# Shaping a nanobody against an archaeal glycine cleavage protein H

The target was glycine cleavage system protein H from Candidatus Bathyarchaeota archaeon, possibly a single domain of it: MPTWETISIQKRLLEEVESLVRKGYYLCVSEFVTEAVQNLLEKIWRERKRLLYTRKHAWIENALGKTRVGLSEYAAKRLKTIIDVRTGDTGQIIKQGEPLALLETTSNRLFVLFSPVSGKINRVNERVLEEPYLINEDAYGVGWIVEISPLNFEIEKEQLLKFEDYNNWVNSLQGRLLQR

The starting binder was a 125-residue nanobody: DVQLVESGGGLVNPGGSLRLSCAASGRTFSTYNMGWFRQAPGKEREFVVAINPDGLIIDAVSLEGRFTISRDNAKNTVYLQINSLRPEDTAVYYCASDVSGFGRSRLVPNDADYWGQGTLVTVSS

This is the structural model for those sequences.
Amino acid sequence: MPTWETISIQKRLLEEVESLVRKGYYLCVSEFVTEAVQNLLEKIWRERKRLLYTRKHAWIENALGKTRVGLSEYAAKRLKTIIDVRTGDTGQIIKQGEPLALLETTSNRLFVLFSPVSGKINRVNERVLEEPYLINEDAYGVGWIVEISPLNFEIEKEQLLKFEDYNNWVNSLQGRLLQR
Amino acid sequence: DVQLVESGGGLVNPGGSLRLSCAASGRTFSTYNMGWFRQAPGKEREFVVAINPDGLIIDAVSLEGRFTISRDNAKNTVYLQINSLRPEDTAVYYCASDVSGFGRSRLVPNDADYWGQGTLVTVSS
Repeated sequence: MPTWETISIQKRLLEEVESLVRKGYYLCVSEFVTEAVQNLLEKIWRERKRLLYTRKHAWIENALGKTRVGLSEYAAKRLKTIIDVRTGDTGQIIKQGEPLALLETTSNRLFVLFSPVSGKINRVNERVLEEPYLINEDAYGVGWIVEISPLNFEIEKEQLLKFEDYNNWVNSLQGRLLQR
Repeated sequence: DVQLVESGGGLVNPGGSLRLSCAASGRTFSTYNMGWFRQAPGKEREFVVAINPDGLIIDAVSLEGRFTISRDNAKNTVYLQINSLRPEDTAVYYCASDVSGFGRSRLVPNDADYWGQGTLVTVSS
């Protein structure tokens, strides 16, 4: 049997939701809020669970063929605003654990992103080169940095972390526990 | 010629801190890239962090800011502050001058013109 709790919501937002209820789009405010929370939770988990991670904060899509690589949301938040990105070249062969990109931040530092797998760089995300802050805004989506063709993915992926393990490791570094 | 002398290594407990120093002689190094590398037992030497003359820092080792490089041009000295030490930080730490190895296929330094003899940092387990 489901349990219910009360929450506080800004009056302005509540008034907009109540208008939708009065118009018949939803049965009640609770139905709207429940659906909104469920949709947001589903989006958050779907984005993260389709990825594999390194302890040096790289992610790669867990997919066959050409896969995208980027910086984890945790790392993007810790680096603050990213203002420039430098990558390896299209066509370059990179080994697992070698530098893939340099990320310049507002604190006058270059952070090194290491490749999660060995592979060939197929293409670089030109939008991120022009708008580096996209990494901060949407690290797992439009903030991808390179697309790579892995050379040995099935073996190398055994060294990569699923989201839950990556998140637990990150939280243990900061003394926090993340629960699902 | 150029001499680099590291100091400040030692044995520390996990969570402790060390400040490594690298004193340079033979020329003023204020216009060169300076950096730190480390070599753990049984591993290849790896790049840790570097600082160029303009103060730009390249950091390969720690997102959490546990490693802080700085330079004192008046003393011709480079420092590496290591905080929240962990057993995996155990290594011989080398100071390097004229850090190089940049290129189209290499985004971080892997070599230098001058190397110190290294200072051992041991973090107890």

The site centred on a target strand running from Arg109 through Leu110 to Val112. The nanobody's CDR2 loop lay alongside it, joined by backbone hydrogen bonds. Binder Leu63 nestled among target residues including Tyr74, Leu79 and Phe111, while CDR3 reached toward target Pro99.

Numbering is sequential along each chain and follows no antibody scheme. All structures and binding outcomes here were computed, not measured.

## Round 1: Leu56→Ile and Asp59→Ile

Together, these CDR2 changes were predicted to impair binding severely. Binder Leu56 had rested against target Asn108 and Leu110, and binder Asp59 had formed a salt bridge with target Arg109. Isoleucine cannot replace that charge, a plausible cost, but the variant had no reliable pose to inspect.

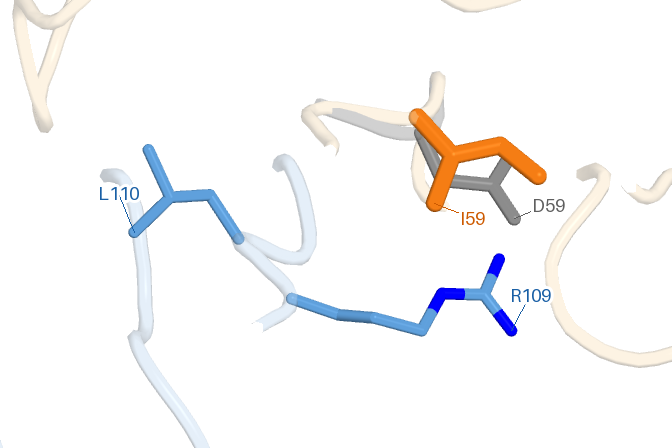
Asp59→Ile overlaid on the earlier pose, with the old side chain gray, the new one orange, and target Arg109 and Leu110 blue. Each close-up shows one of several predicted models, with close polar atoms joined by dashes; some don't hold up in repeat predictions, and the text doesn't count them.

## Round 2: Asp54→Thr

Predicted affinity was essentially unchanged, and the starting design remained the current lead. This CDR2 aspartate had only grazed target Asn108, and threonine made no lasting contact. Binder Ile57 lost its backbone hydrogen bond to target Asn108, apparently at little cost.

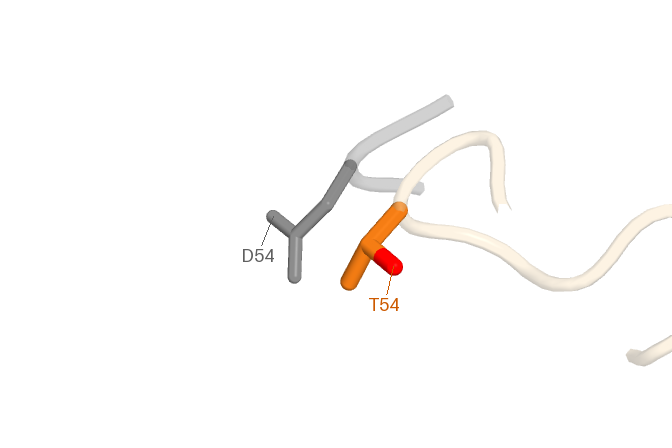
Asp54→Thr, with no target residue near enough to draw.

## Round 3: Asp54→Lys

The lysine variant was predicted to bind more weakly, and its placement was uncertain. Since neutral threonine had been tolerated, the added positive charge or length may have mattered more than the loss of aspartate.

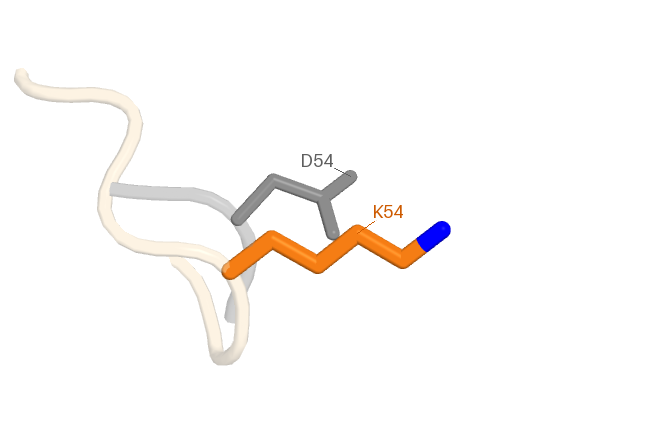
Asp54→Lys, with no target residue in range.

## Round 4: Leu56→Arg and Pro109→Arg

This pair was predicted to improve binding and became the current lead. Binder Arg56 still touched target Leu110 and added a salt bridge to target Glu104, despite the like charge of target Arg86 nearby. In CDR3, the binder's new Arg109 met target Pro99, where proline had made no steady contact.

These gains apparently outweighed the loss of hydrogen bonds to target Asn108 and of some packing by binder Asp59. Neither change was tested alone.

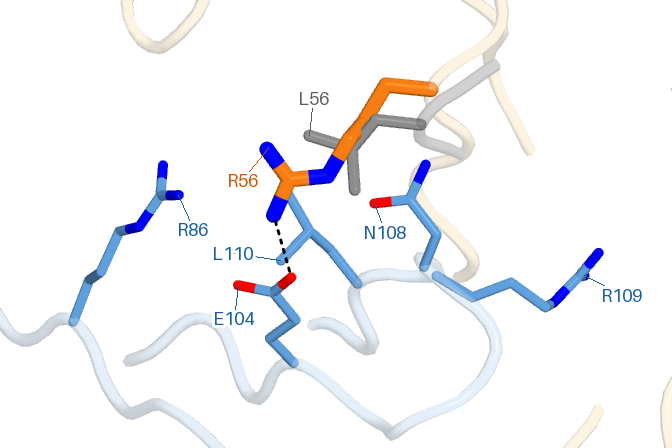
Leu56→Arg among target Arg86, Glu104, Asn108, Arg109 and Leu110.

## Round 5: Ile57→Ser and Phe102→Leu

Predicted affinity decreased sharply. Binder Ile57 had leaned on target Arg109 and shared a backbone hydrogen bond with target Leu110, which serine merely brushed. In CDR3, leucine lost phenylalanine's faint contacts with target Arg86 and Leu110. A loosened strand pairing may explain the drop, even though binder Val108 regained contact with target Val112.

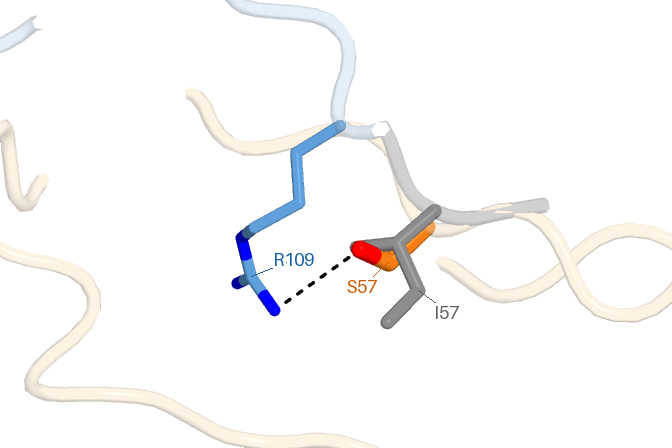
Ile57→Ser beside target Arg109.

## Round 6: Arg56→Val, Ile57→Gly and Ile58→Val

This variant was predicted to bind far more weakly, and no convincing complex emerged. Shrinking three consecutive CDR2 side chains removed the partner of target Glu104 and probably reduced the cover over target Arg109 and Leu110.

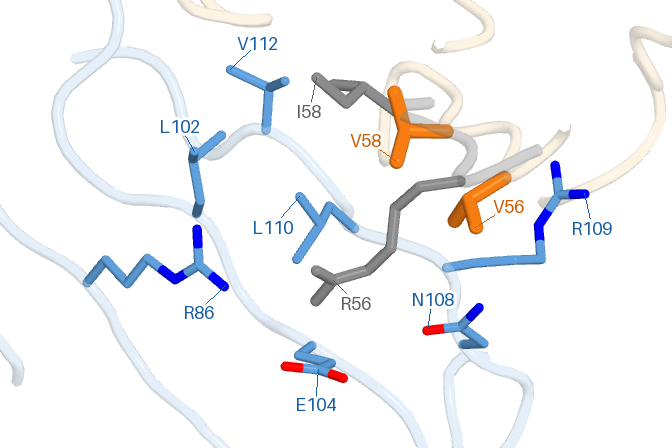
Arg56→Val and Ile58→Val overlaid on the earlier pose, near target Glu104, Leu110 and Val112.

## Round 7: Arg56→Gly, Asp59→Pro and Val108→Gly

The combination was predicted to be very harmful, leaving no dependable pose. In the current lead, the backbone of Asp59 hydrogen-bonded to target Leu110 and Val112. Proline lacks an amide hydrogen and likely disrupted that pairing. The changes also removed both CDR2 salt bridges and a side chain touching target Pro99.

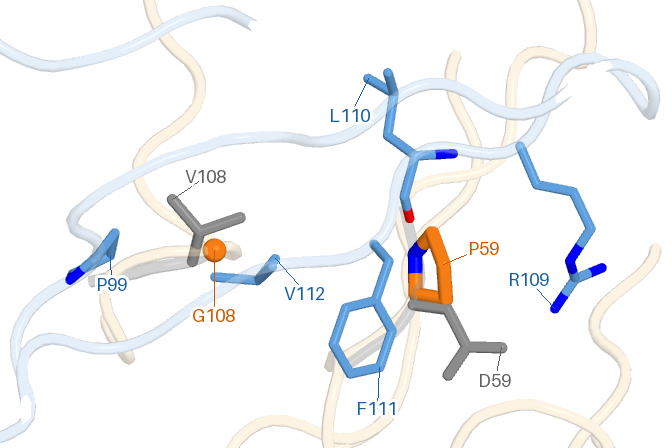
Asp59→Pro and Val108→Gly overlaid on the earlier pose, near target Pro99, Arg109 and Val112.

## Round 8: Arg56→Gln, Ile57→Tyr and Phe102→Ser

These changes were predicted to diminish binding greatly. Glutamine has no charge to offer target Glu104, tyrosine may have crowded target Arg109, and serine offers target Leu110 little surface. Without a trustworthy pose, the cause remained open.

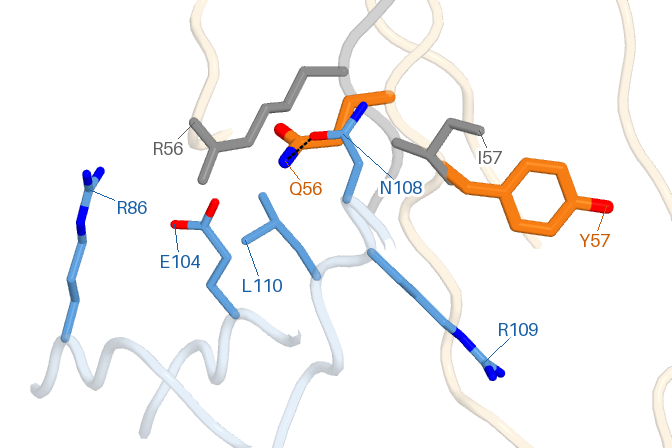
Arg56→Gln and Ile57→Tyr near target Glu104, Arg109 and Leu110.

## Round 9: Arg56→Lys and Asp59→His

Predicted affinity fell steeply, and the binder could not be placed reliably. Lysine preserved the positive charge facing target Glu104, but histidine gave up the negative charge facing target Arg109. That suggests position 59, although lysine's shorter reach could also have contributed.

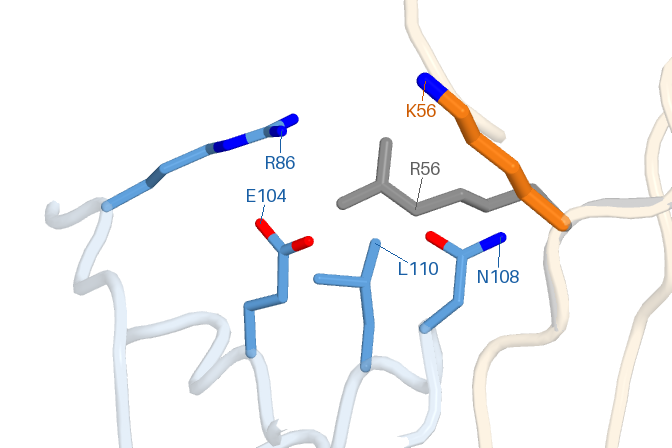
Arg56→Lys overlaid on the earlier pose, near target Arg86 and Glu104.

## Round 10: Asp59→Arg

On its own, this change was predicted to impair binding severely, with no credible pose. It replaced the acidic partner of target Arg109 with a bulky positive side chain, probably turning attraction into repulsion.

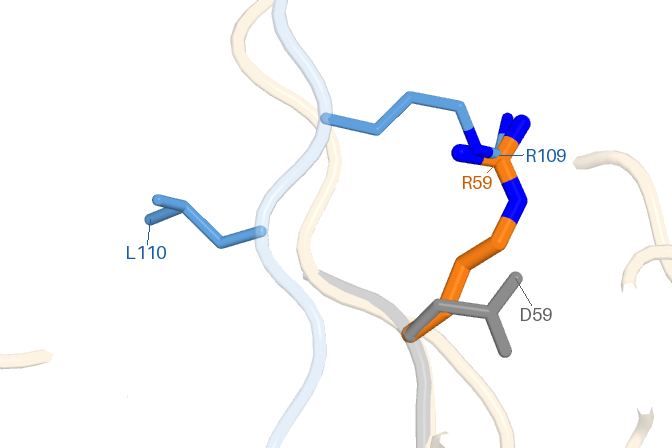
Asp59→Arg overlaid on the earlier pose, beside target Arg109 and Leu110.

## Round 11: Arg56→Trp, Ile57→Met and Ile58→Asp

Much weaker binding was predicted, and the complex was poorly defined. Binder Ile58 had sat against target Leu110, a greasy neighbour ill suited to aspartate's charge. Losing the bridge to target Glu104 may have added to the damage.

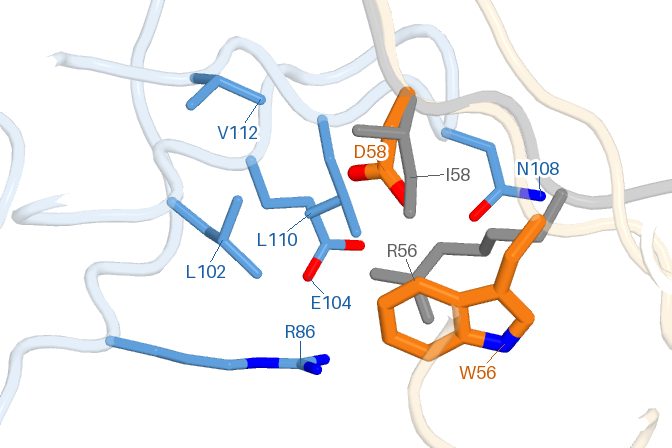
Arg56→Trp and Ile58→Asp overlaid on the earlier pose, near target Leu102, Glu104 and Leu110.

## Round 12: Gly103→Tyr

This CDR3 change was predicted to boost binding and joined the current lead. Glycine had made no steady contact, whereas tyrosine lay against target Arg86, Leu102 and Leu110. An aromatic ring suits both leucines and arginine's flat end, so it probably helped by covering unused surface.

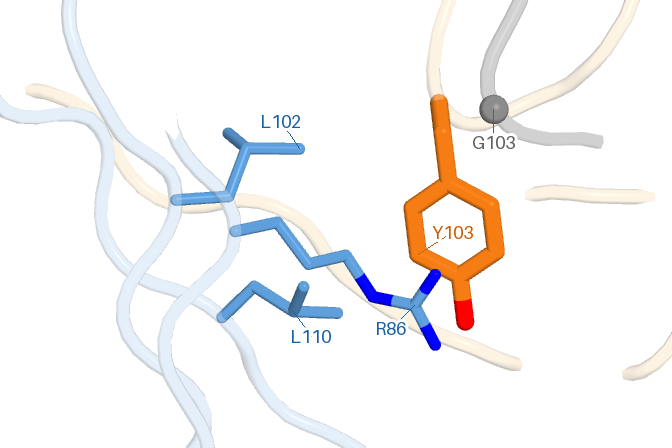
Gly103→Tyr with target Arg86, Leu102 and Leu110.

## Round 13: Arg56→Leu, Asp59→Trp and Tyr103→Asp

Predicted affinity decreased drastically, and no clear pose remained. The partners of target Glu104 and Arg109 disappeared along with the newly added ring, and any of these losses could have contributed.

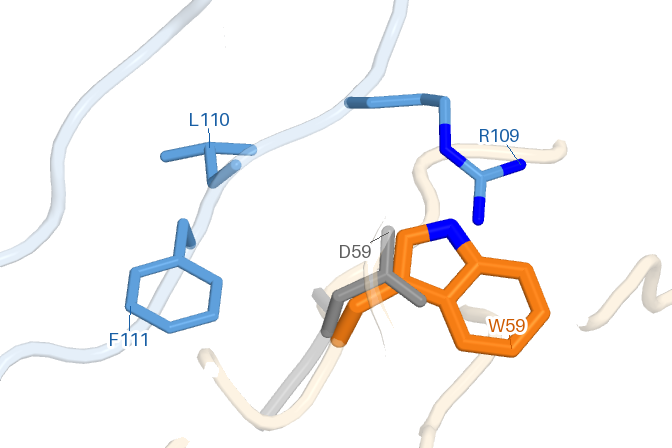
Asp59→Trp overlaid on the earlier pose, near target Arg109, Leu110 and Phe111.

## Round 14: Asn110→Gln

Lengthening this CDR3 side chain was predicted to be harmful. Neither version held a contact with the target. Elsewhere, binder Glu64 lost a salt bridge to target Arg78, suggesting an indirect effect whose route the contacts did not reveal.

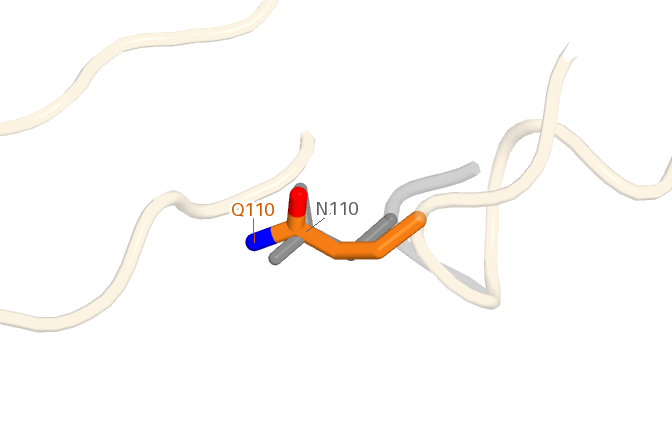
Asn110→Gln, with no target residue close enough to show.

## Round 15: Arg56→Asp and Ile58→Gly

The resulting nanobody was predicted to bind far more weakly and had no reliable placement. Aspartate would be expected to repel target Glu104, while glycine left no side chain to cover target Leu110.

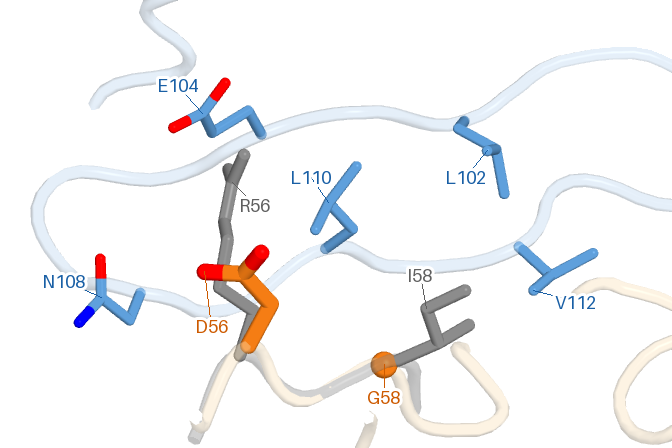
Arg56→Asp and Ile58→Gly overlaid on the earlier pose, near target Glu104, Leu110 and Val112.

## Round 16: Phe102→Trp

The larger CDR3 ring was predicted to diminish binding greatly. Yet tryptophan pressed against target Leu110, which phenylalanine had only skimmed. The contacts did not explain this result.

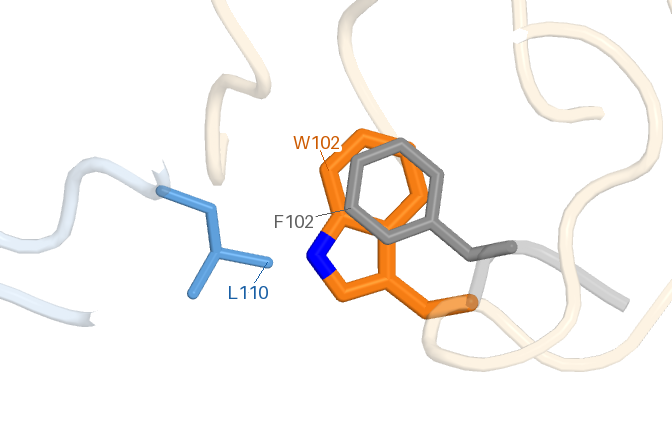
Phe102→Trp beside target Leu110.

## Round 17: Tyr32→Asn, Val99→Ser and Val108→Leu

This variant was predicted to bind more tightly and became the current lead. Binder positions 32 in CDR1 and 99 in CDR3 had no steady target contact before or after. Binder Leu108 touched target Pro99 as valine had, and binder Ile58 gained contact with target Leu102. The loops may have settled more snugly, but no single change could be credited.

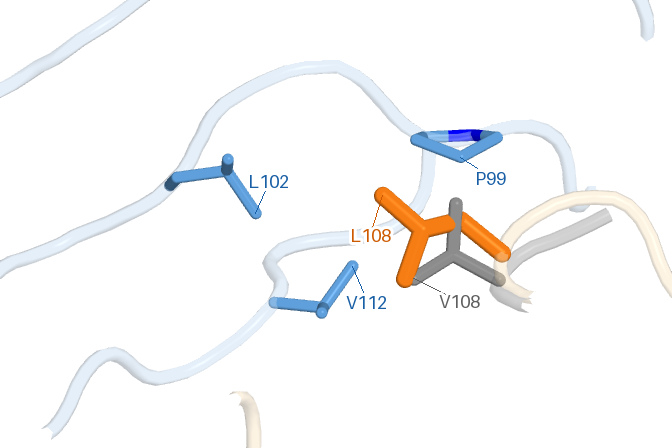
Val108→Leu with target Pro99, Leu102 and Val112.

## Round 18: Gly101→Pro

This CDR3 change was predicted to be harmless but offered no clear gain, so it was not kept. Neither residue engaged the target steadily, and the loop apparently tolerated the stiffer backbone.

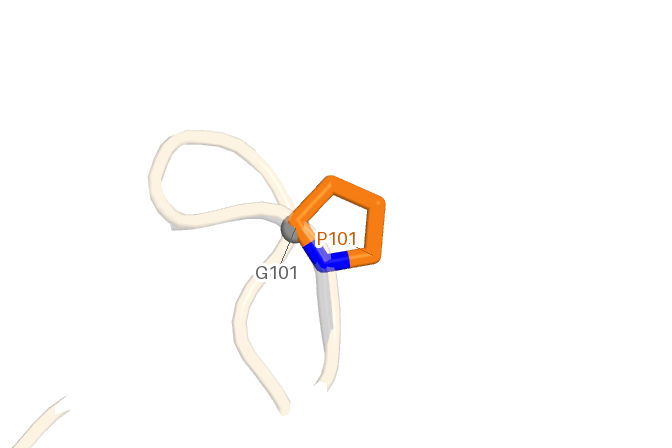
Gly101→Pro, with no target residue within drawing distance.

## What this target wants from a binder

The best design came from round 17 and was predicted to bind far more tightly than the start, in a confidently modelled pose. It carried Tyr32→Asn, Leu56→Arg, Val99→Ser, Gly103→Tyr, Val108→Leu and Pro109→Arg.

Final sequence: DVQLVESGGGLVNPGGSLRLSCAASGRTFSTNNMGWFRQAPGKEREFVVAINPDGRIIDAVSLEGRFTISRDNAKNTVYLQINSLRPEDTAVYYCASDSSGFYRSRLLRNDADYWGQGTLVTVSS

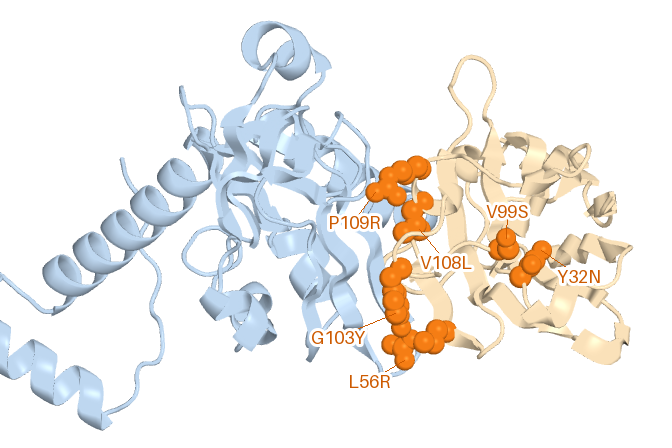
The final complex, with the target pale blue, the binder pale orange and the changed side chains as orange spheres.

The predictions favored a CDR2 backbone paired with the target strand at Leu110 and Val112. Hydrophobic binder Ile57 and Ile58 formed the middle, flanked by complementary charges: binder Arg56 for target Glu104, and binder Asp59 for target Arg109.

In CDR3, they favored tyrosine at 103, covering target Arg86, Leu102 and Leu110, while binder Leu108 and Arg109 met target Pro99. The framework contributed hydrophobic Leu63 and salt bridges from Glu46, Glu64 and Glu88 to target Lys56, Arg78 and Arg176, respectively, though none of these positions was varied.

The predictions argued against arginine at binder position 59, lysine at 54, tryptophan at 102 and glutamine at 110. Every variant that altered binder positions 57 to 59 was predicted to bind far more weakly, although most carried several changes, so that stretch looked best left intact.